Reading an antibody interface with a plasmid stabilization protein

The target is a plasmid stabilization protein from Pseudomonadota, and the binder is an antibody Fv made of VH and VL. The site combines a helical face with neighboring loops and strands, and offers a mix of hydrophobic side chains, charges and exposed backbone.

Target sequence: MTRARFTREARAEFLAQTAYYETLRKGLGARFRAEIEQAAQLAATFPLHGRPGPASTRSRLVADFPFKLVYAQADFGILIHAVAGDHQLPEYWLGRVRRNGT

Starting Fv: VH: QVQLVQSGAEVKKPGSSVKVSCKASGGSFSKNAISWVRQAPGQGLEYLGWISLHYEADKYNEKFKGRVTITADKSTSTAYMELSSLRSEDTAVYYCARDSGKRYSLGGNLAYWGQGTMVTVSS VL: DVVMTQSPLSLPVTLGQPASISCRSSQSLVDIYGTNQLYWFQQRPGQSPRRLIYKASNRDSGVPDRFSGSGSGTDFTLKISRVEAEDVGVYYCMQSLGVIPTFGQGTKLEIK

Computed backbone of the complex, before any changes:
């Protein structure tokens, strides 16, 4: 059974962005969380469908929000290194992959 | 090509309201936020607020204390800014602006600007 | 509110000489992803504002390469390497870290 785990950095991004969306409209944070969880589940189920990236990572778009999950395969399934916004510098998360490697 | 075309100049009395329109073409109207910014004669730029149809959210500069209402009509690709309880200090050029190319924006980067609408408040 | 302070407010420059405009914010503009949410706009006389620089250092398409942005955190600079006659106008910085963006006061660039 494959599982999705978030690194400490990715979980911090997820939680901070969820809280931000909730300040904009009640329930928008919950919608963001649901789309992140769906993207994580799909990435765990179909890890090779993500777009290839550096350091053996792949990425999967999050529906309805300008984000992608950056992940790598691991023994338990996938490890999500970043909840990366479309507006961020490309590959800003790359140092995390080397520190957290599995 | 993104274009923003605003309604024409208005002359209003103190205490009344004004509603300025901003028709957008090019890009995806409902996915990108529309912002409103004003500039009093000889003064700097002042941000009023933004609307996102996709997120069903609108936010305002607290300085205006609820006098500003921003709406949008997806069927006509038109955004509106209404300013109520007008004062002489509200005399300004009012601009709409829109974010560049990225989907699901929240009014943050103001890549495209309308031509401006002069609103004059005098008795 | 994030307060944006520009310096100088008036900038007379000789044609062909460099110009430098400073923008300081009351708090860091670095978002949780490490990106500076700072933007520069030019407003020529009688025209709408035009964005020049996004995310502190990225030049928009069609903006001449004599314009450059730099800085991080609370201190940012717009530079024009060689001022041309068409550069006359008012320049604004803007933060977009908060829910409501705020502008600096503007810097009026004039040819002396």
């Amino acid at each position: 059974m494959t599982r999705a785990r978030f690194t400490r950095e990715a979980r911090a991004e997820f939680l901070a962005q969820t809280a931000y969306y909730e300040t904009l409209r009640k329930g928008l944070g919950a919608r963001f969380r649901a789309e992140i969880e769906q993207a994580a589940q799909l990435a765990a189920t179909f890890p090779l469908h993500g777009r290839p990236g550096p350091a053996s990572t792949r990425s999967r778009l999050v529906a309805d929000f300008p984000f992608k999950l950056v992940y790598a395969q691991a023994d338990f399934g996938i490890l999500i290194h970043a909840v990366a916004g479309d507006h961020q510098l490309p590959e800003y998360w790359l140092g995390r992959v080397r520190r957290n490697g599995t | 090509q993104v274009q923003l075309v605003q309604s024409g100049a208005e002359v209003k009395k103190p205490g009344s309201s004004v509603k300025v329109s901003c028709k957008a073409s090019g890009g995806s109207f409902s996915k990108n936020a529309i912002s409103w910014v004003r500039q009093a004669p000889g003064q700097g730029l002042e941000y009023l607020g933004w609307i996102s149809l996709h997120y069903e959210a609108d936010k305002y500069n607290e300085k205006f204390k609820g006098r500003v209402t921003i709406t949008a009509d997806k069927s006509t690709s038109t955004a509106y800014m209404e300013l109520s309880s007008l004062r002489s200090e509200d005399t300004a050029v009012y601009y709409c602006a829109r974010d560049s190319g990225k989907r699901y924006s929240l009014g943050g980067n103001l890549a495209y600007w309308g031509q401006g609408t002069m609103v004059t408040v005098s008795s | 509110d994030v307060v944006m302070t520009q310096s100088p407010l008036s900038l007379p420059v000789t044609l062909g000489q460099p110009a430098s405009i400073s923008c300081r914010s009351s708090q860091s503009l670095v978002d949780i992803y490490g990106t500076n949410q700072l933007y520069w706009f030019q407003q020529r006389p009688g025209q709408s504002p035009r964005r020049l620089i996004y995310k502190a250092s990225n030049r928009d398409s069609g903006v001449p390469d004599r314009f450059s942005g730099s800085g991080s955190g609370t201190d940012f600079t717009l530079k024009i390497s060689r001022v041309e006659a068409e550069d006359v106008g008012v320049y604004y910085c803007m933060q977009s870290l908060g829910v409501i963006p705020t502008f600096g006061q503007g810097t009026k660039l004039e040819i002396k």

All structures and binding effects described here come from computation, not measurement. Residues are numbered sequentially along each chain, without an antibody numbering scheme. Binder residues carry a VH or VL label, and each variant is compared with the reference, meaning the best design so far.

In the starting model, CDR-H2 lies against target Leu24, Arg25, Leu28, Asp64 and Phe65. CDR-H3 reaches both the helical face and the target loop from Asp64 to Pro66, while CDR-L1 sits by target Glu13, Ala16, Gln88 and Tyr92.

The first variant, VH Y104F + VL I32D + VL Y33N, comes out far behind the starting design in the prediction. Originally, VH Tyr104 in CDR-H3 rests on target Asp64, Phe65 and Pro66. In CDR-L1, VL Ile32 touches target Ala16, and VL Tyr33 fits among target Glu13, Phe67, Gln88 and Tyr92 while hydrogen bonding to the backbone of Val83. The variant cannot be placed reliably on the target. Losing nonpolar surface from CDR-L1 is a plausible cause, but the three replacements cannot be judged separately.

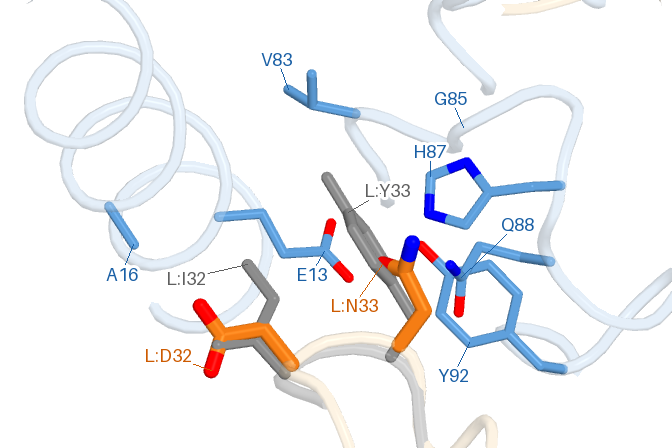
VL Y33N and VL I32D are overlaid on the reference pose near target Glu13, Ala16, Gln88 and Tyr92, with old side chains in gray, new ones in orange and target residues in blue. These views use one predicted model apiece and draw its polar contacts as dashes; the text follows the consensus of the predictions, so the two can differ.

VH Y55D, in CDR-H2, is computed to be strongly unfavorable. The tyrosine lies against target Leu28 and Phe65 and hydrogen bonds to the backbone of Asp64. With aspartate, no dependable binding geometry emerges. A short, charged side chain is probably a poor cover for this hydrophobic patch, and target Asp64 may also repel it.

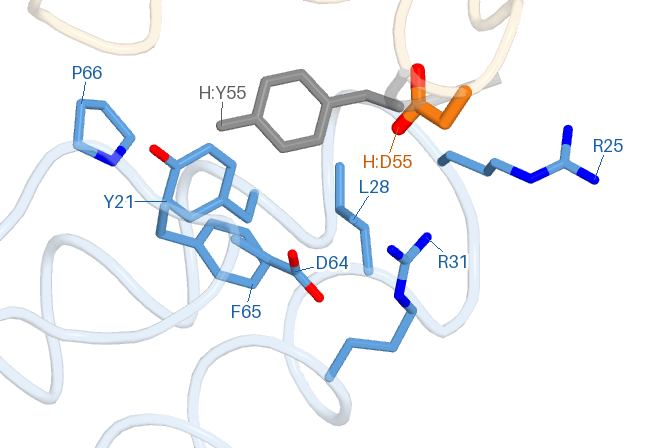
VH Y55D is overlaid on the reference pose beside target Leu28, Asp64 and Phe65.

With VH Y55V at the same position, the Fv is expected to be a weaker binder. Its placement is also uncertain, so the new contacts are unknown. The penalty is smaller than with aspartate, which suggests that nonpolar character helps but that valine is too short to span target Leu28 and Phe65 as a ring does.

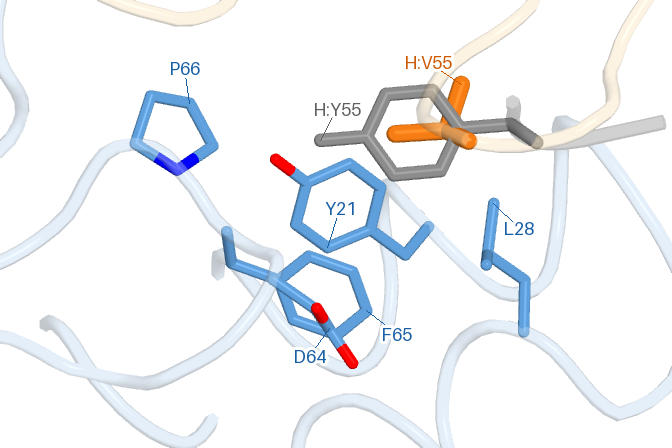
VH Y55V is shown with target Tyr21, Leu28 and Phe65.

VH A57V, also in CDR-H2, comes out far ahead in the prediction. Alanine only grazes target Leu24 and Arg25, whereas valine settles against both. Its added methyl groups likely fill space beside the leucine and the aliphatic part of the arginine. Nearby, a backbone hydrogen bond to target Arg25 shifts from VH Glu56 to VH Tyr55. This variant becomes the reference, and VH A57V is carried forward.

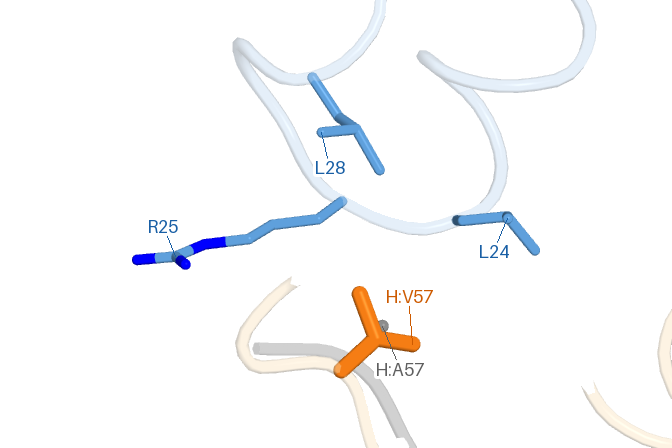
VH A57V is shown with target Leu24, Arg25 and Leu28.

In CDR-H3, VH L106K is computed to be unfavorable. The reference leucine sits against target Tyr20 and Leu24, while lysine merely brushes Tyr20 and His87. VH Arg103 gains a hydrogen bond to the backbone of target Val62, and VL Ile32 gains contact with target Glu13, but these do not compensate. The likely cost is bringing a charge, which prefers water, up to a hydrophobic face.

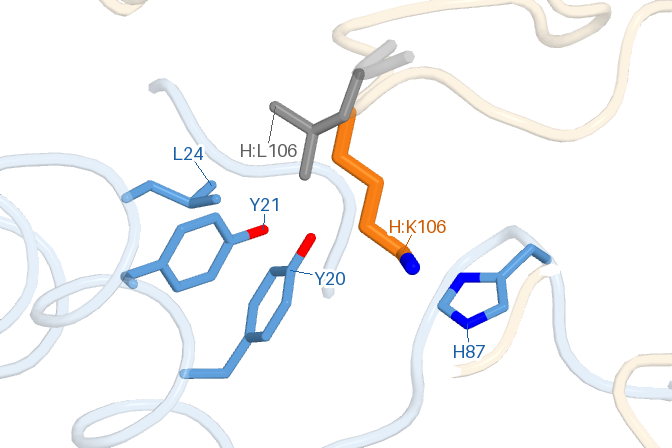
VH L106K is shown with target Tyr20, Leu24 and His87.

The CDR-H3 combination VH R103P + VH Y104I + VH L106H is expected to be a much weaker binder. In the reference, VH Arg103 forms a salt bridge with target Asp86, hydrogen bonds to the backbone of Phe65 and leans on Pro66. VH Tyr104 covers target Asp64 through Pro66, and VH Leu106 meets the helix. Afterward, the proline and isoleucine only skim target Pro66, and the histidine hardly reaches Tyr20. Although VH Lys102 picks up contact with target Asp86, the loop seems to lose most of its grip, with no single replacement identifiable as the cause.

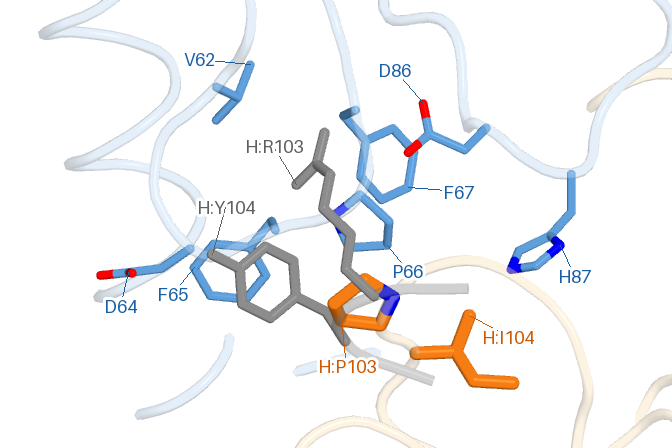
VH R103P and VH Y104I are shown with target Asp64, Phe65, Pro66 and Asp86.

VH L53A, in CDR-H2, falls far behind in the prediction. Neither leucine nor alanine has a lasting contact with the target, so direct contacts do not explain this. Elsewhere, VL Tyr33 loses its hydrogen bond to target Val83, while VH Glu56 regains its backbone bond to target Arg25 and VH Leu106 reaches target Tyr21. The leucine may support the shape of its loop and, through it, the seating of the Fv.

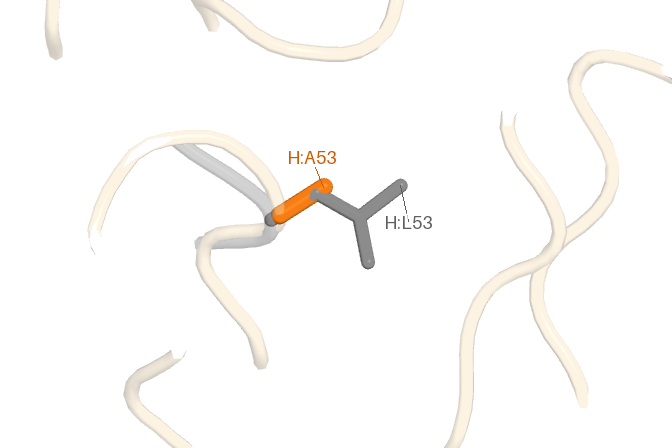
VH L53A is shown with no target residue close enough to draw.

For VL Y33F, the computed effect is strongly unfavorable. The reference tyrosine nestles among target Glu13, Gln88 and Tyr92 and hydrogen bonds to the backbone of Val83. Phenylalanine removes only the hydroxyl, yet the model no longer settles on a trustworthy complex. That points to the hydroxyl as an anchor, since a backbone group covered by a binder needs a partner in place of water.

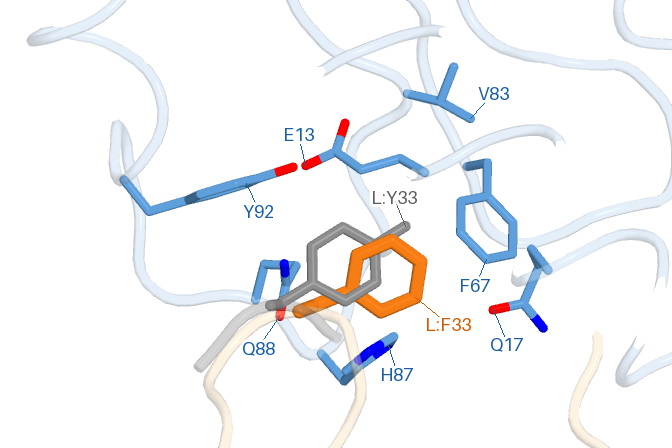
VL Y33F is shown with target Glu13, Val83, Gln88 and Tyr92.

Next door, VL I32L is expected to give a weaker binder. Isoleucine contacts target Ala16, and leucine keeps that contact while adding Glu13. Across the interface, however, VH Tyr55 loses its backbone hydrogen bond to target Arg25. Moving the branch point of the side chain may shift the fit, although the local contacts do not account for the loss.

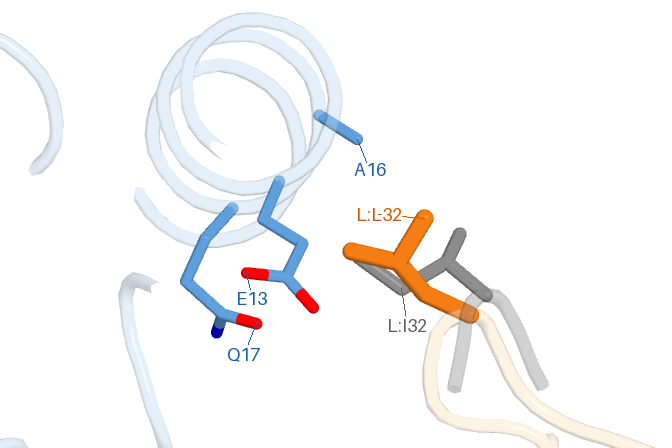
VL I32L is shown with target Glu13, Ala16 and Gln17.

VH K102S, in CDR-H3, comes out behind in the prediction. The lysine has no persistent target contact, and serine makes only a glancing one with target Pro66. The contacts leave this result unexplained.

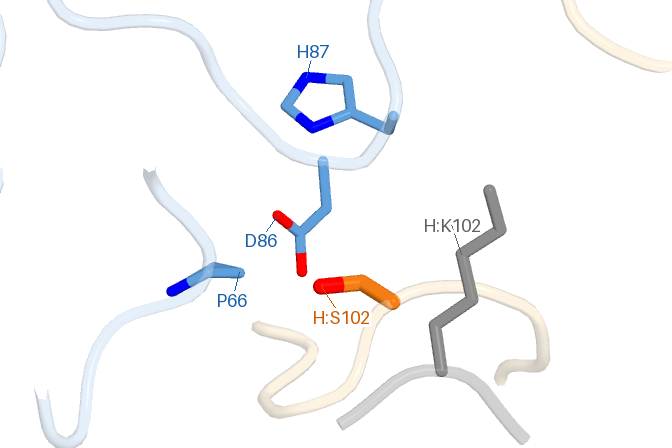
VH K102S is shown with target Pro66, Asp86 and His87.

Together, VH V57M + VL Y33N + VL K55T are computed to be highly unfavorable. They replace the valine lying on target Leu24 and Arg25, the tyrosine bonded to target Val83, and a CDR-L2 lysine that touches target His87 and hydrogen bonds to its backbone. The resulting complex is too uncertain to read. Given the VL Y33F result, losing the tyrosine could be enough, so little can be concluded about the other two replacements.

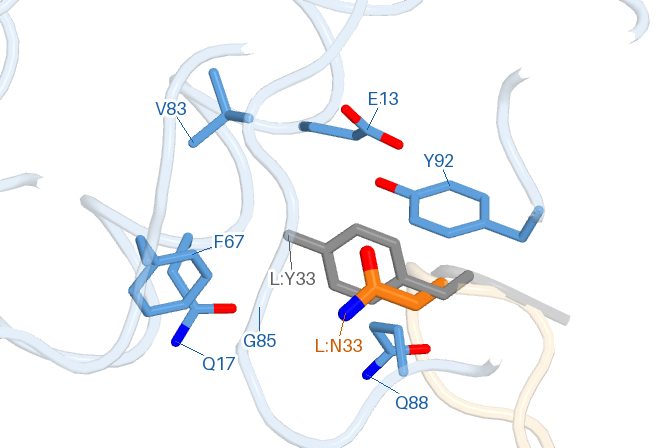
VL Y33N is overlaid on the reference pose near target Glu13, Val83, Gln88 and Tyr92.

Combining VH Y55F + VH K102G + VH N109M is expected to give a stronger binder. VH Phe55 lacks the tyrosine's hydrogen bonds to target Arg25 and Asp64, but stays on Leu28 and Phe65 and adds Tyr21. In CDR-H3, VH Gly102 has no regular target contact, like the lysine before it, and VH Met109 lightly touches target His87, where asparagine had no stable partner. A fully nonpolar ring may suit the hydrophobic patch, though the CDR-H3 changes could also contribute. All three join VH A57V in the new reference.

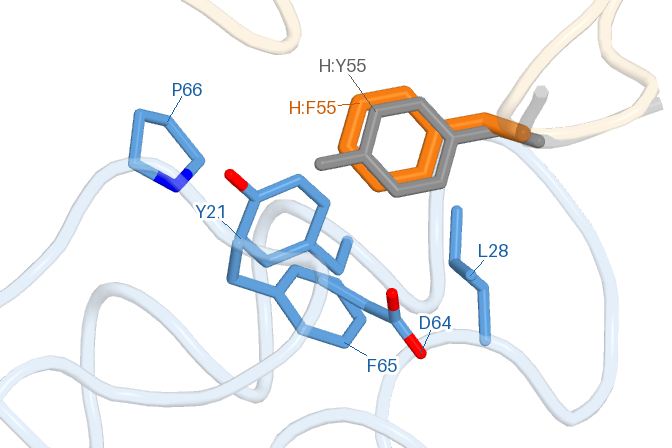
VH Y55F is shown with target Tyr21, Leu28, Asp64 and Phe65.

The prediction puts VH Y104I + VH L106F + VL Y33H far behind. VH Ile104 retains the tyrosine's contacts with target Asp64 through Pro66, and VH Phe106 keeps target Leu24 while trading Tyr20 for Tyr21 and Pro66. VL His33 stays among the same neighbors but hydrogen bonds to target Glu13 and Tyr92 instead of the Val83 backbone. Meanwhile, VH Arg103 gains target Leu61, and VH Phe55 loses target Tyr21. The missing Val83 bond is a reasonable suspect, although this variant does not isolate it.

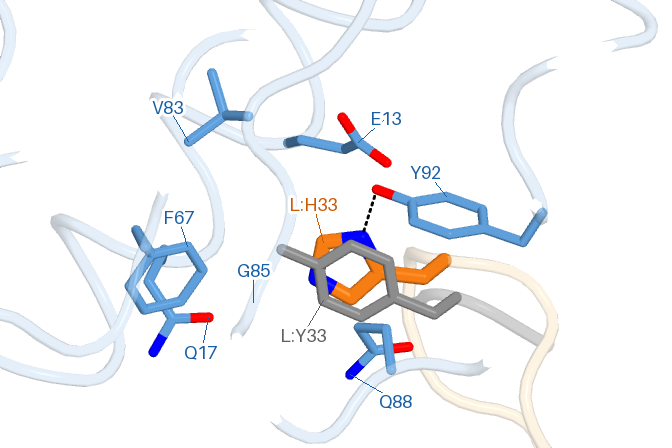
VL Y33H is shown with target Glu13, Val83, Gln88 and Tyr92.

VH F55G is computed to be very unfavorable. Glycine deletes the ring that covers target Tyr21, Leu28 and Phe65, and the Fv no longer has a well-defined position. Lost hydrophobic contact and a more flexible loop are both likely costs, in keeping with the aspartate and valine results here.

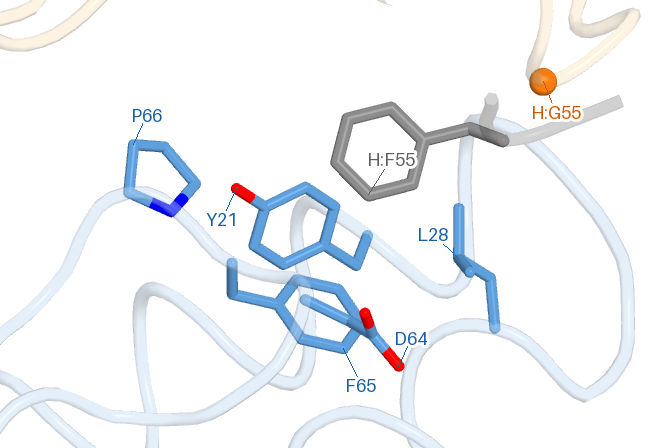
VH F55G is overlaid on the reference pose beside target Tyr21, Leu28 and Phe65.

VL S96A, in CDR-L3, comes out about level in the prediction. Neither residue engages the target consistently, so this hydroxyl appears dispensable. The reference keeps its serine.

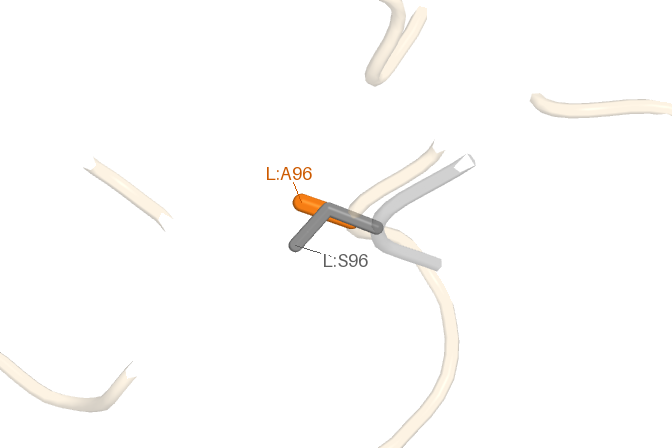
VL S96A is shown with no target residue within drawing range.

With VH R103N + VH Y104F + VH L106V, binding is expected to be about the same. VH Asn103 only grazes target Pro66, giving up the arginine's salt bridge to Asp86 and its bonds to the backbone of Phe65 and Phe67. VH Val106 has a much lighter touch on target Tyr20 and Leu24 than leucine, while VH Phe104 preserves the ring contacts with target Asp64 through Pro66. The arginine's polar contacts may bring little net benefit once the cost of shedding water is paid, or the replacements may offset one another. The reference stays as it is.

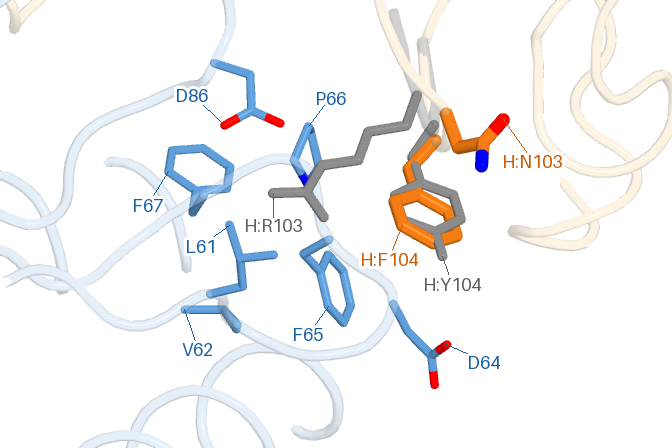
VH Y104F and VH R103N are shown with target Asp64, Phe65, Pro66, Phe67 and Asp86.

The best design overall carries VH Y55F + VH A57V + VH K102G + VH N109M. It comes out far ahead of the start in the prediction, and its interface is modelled with moderate confidence.

Final Fv: VH: QVQLVQSGAEVKKPGSSVKVSCKASGGSFSKNAISWVRQAPGQGLEYLGWISLHFEVDKYNEKFKGRVTITADKSTSTAYMELSSLRSEDTAVYYCARDSGGRYSLGGMLAYWGQGTMVTVSS VL: DVVMTQSPLSLPVTLGQPASISCRSSQSLVDIYGTNQLYWFQQRPGQSPRRLIYKASNRDSGVPDRFSGSGSGTDFTLKISRVEAEDVGVYYCMQSLGVIPTFGQGTKLEIK

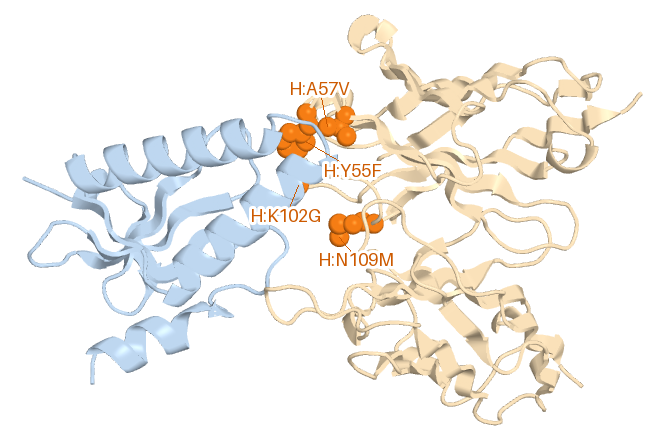
The whole final complex is shown with the target in pale blue, the binder in pale orange and the side chains that differ from the start as orange spheres.

For this target, the predictions favor close hydrophobic coverage of Tyr21, Leu24, Leu28 and Phe65. That calls for an aromatic ring at VH 55, with phenylalanine in the best design, and valine at VH 57 against target Leu24 and Arg25, the only gain traced to a single replacement. They also favor tyrosine at VL 33, apparently for its hydrogen bond to the target Val83 backbone, with isoleucine beside it at VL 32. VH Trp50, VH Glu56, VH Lys59, VL Thr35 and VL Val99 make supporting contacts, but their preferences are untested.

In CDR-H3, the evidence comes mostly from combinations and is less firm. It leans toward an aromatic residue at VH 104 over target Asp64 through Pro66 and an aliphatic one at VH 106, while the salt bridge from VH Arg103 can be given up in at least one setting. The predictions argue against small or charged residues at VH 55, lysine at VH 106 and removing the hydroxyl at VL 33. They also caution against trimming a residue just because it lacks target contacts, especially VH Leu53.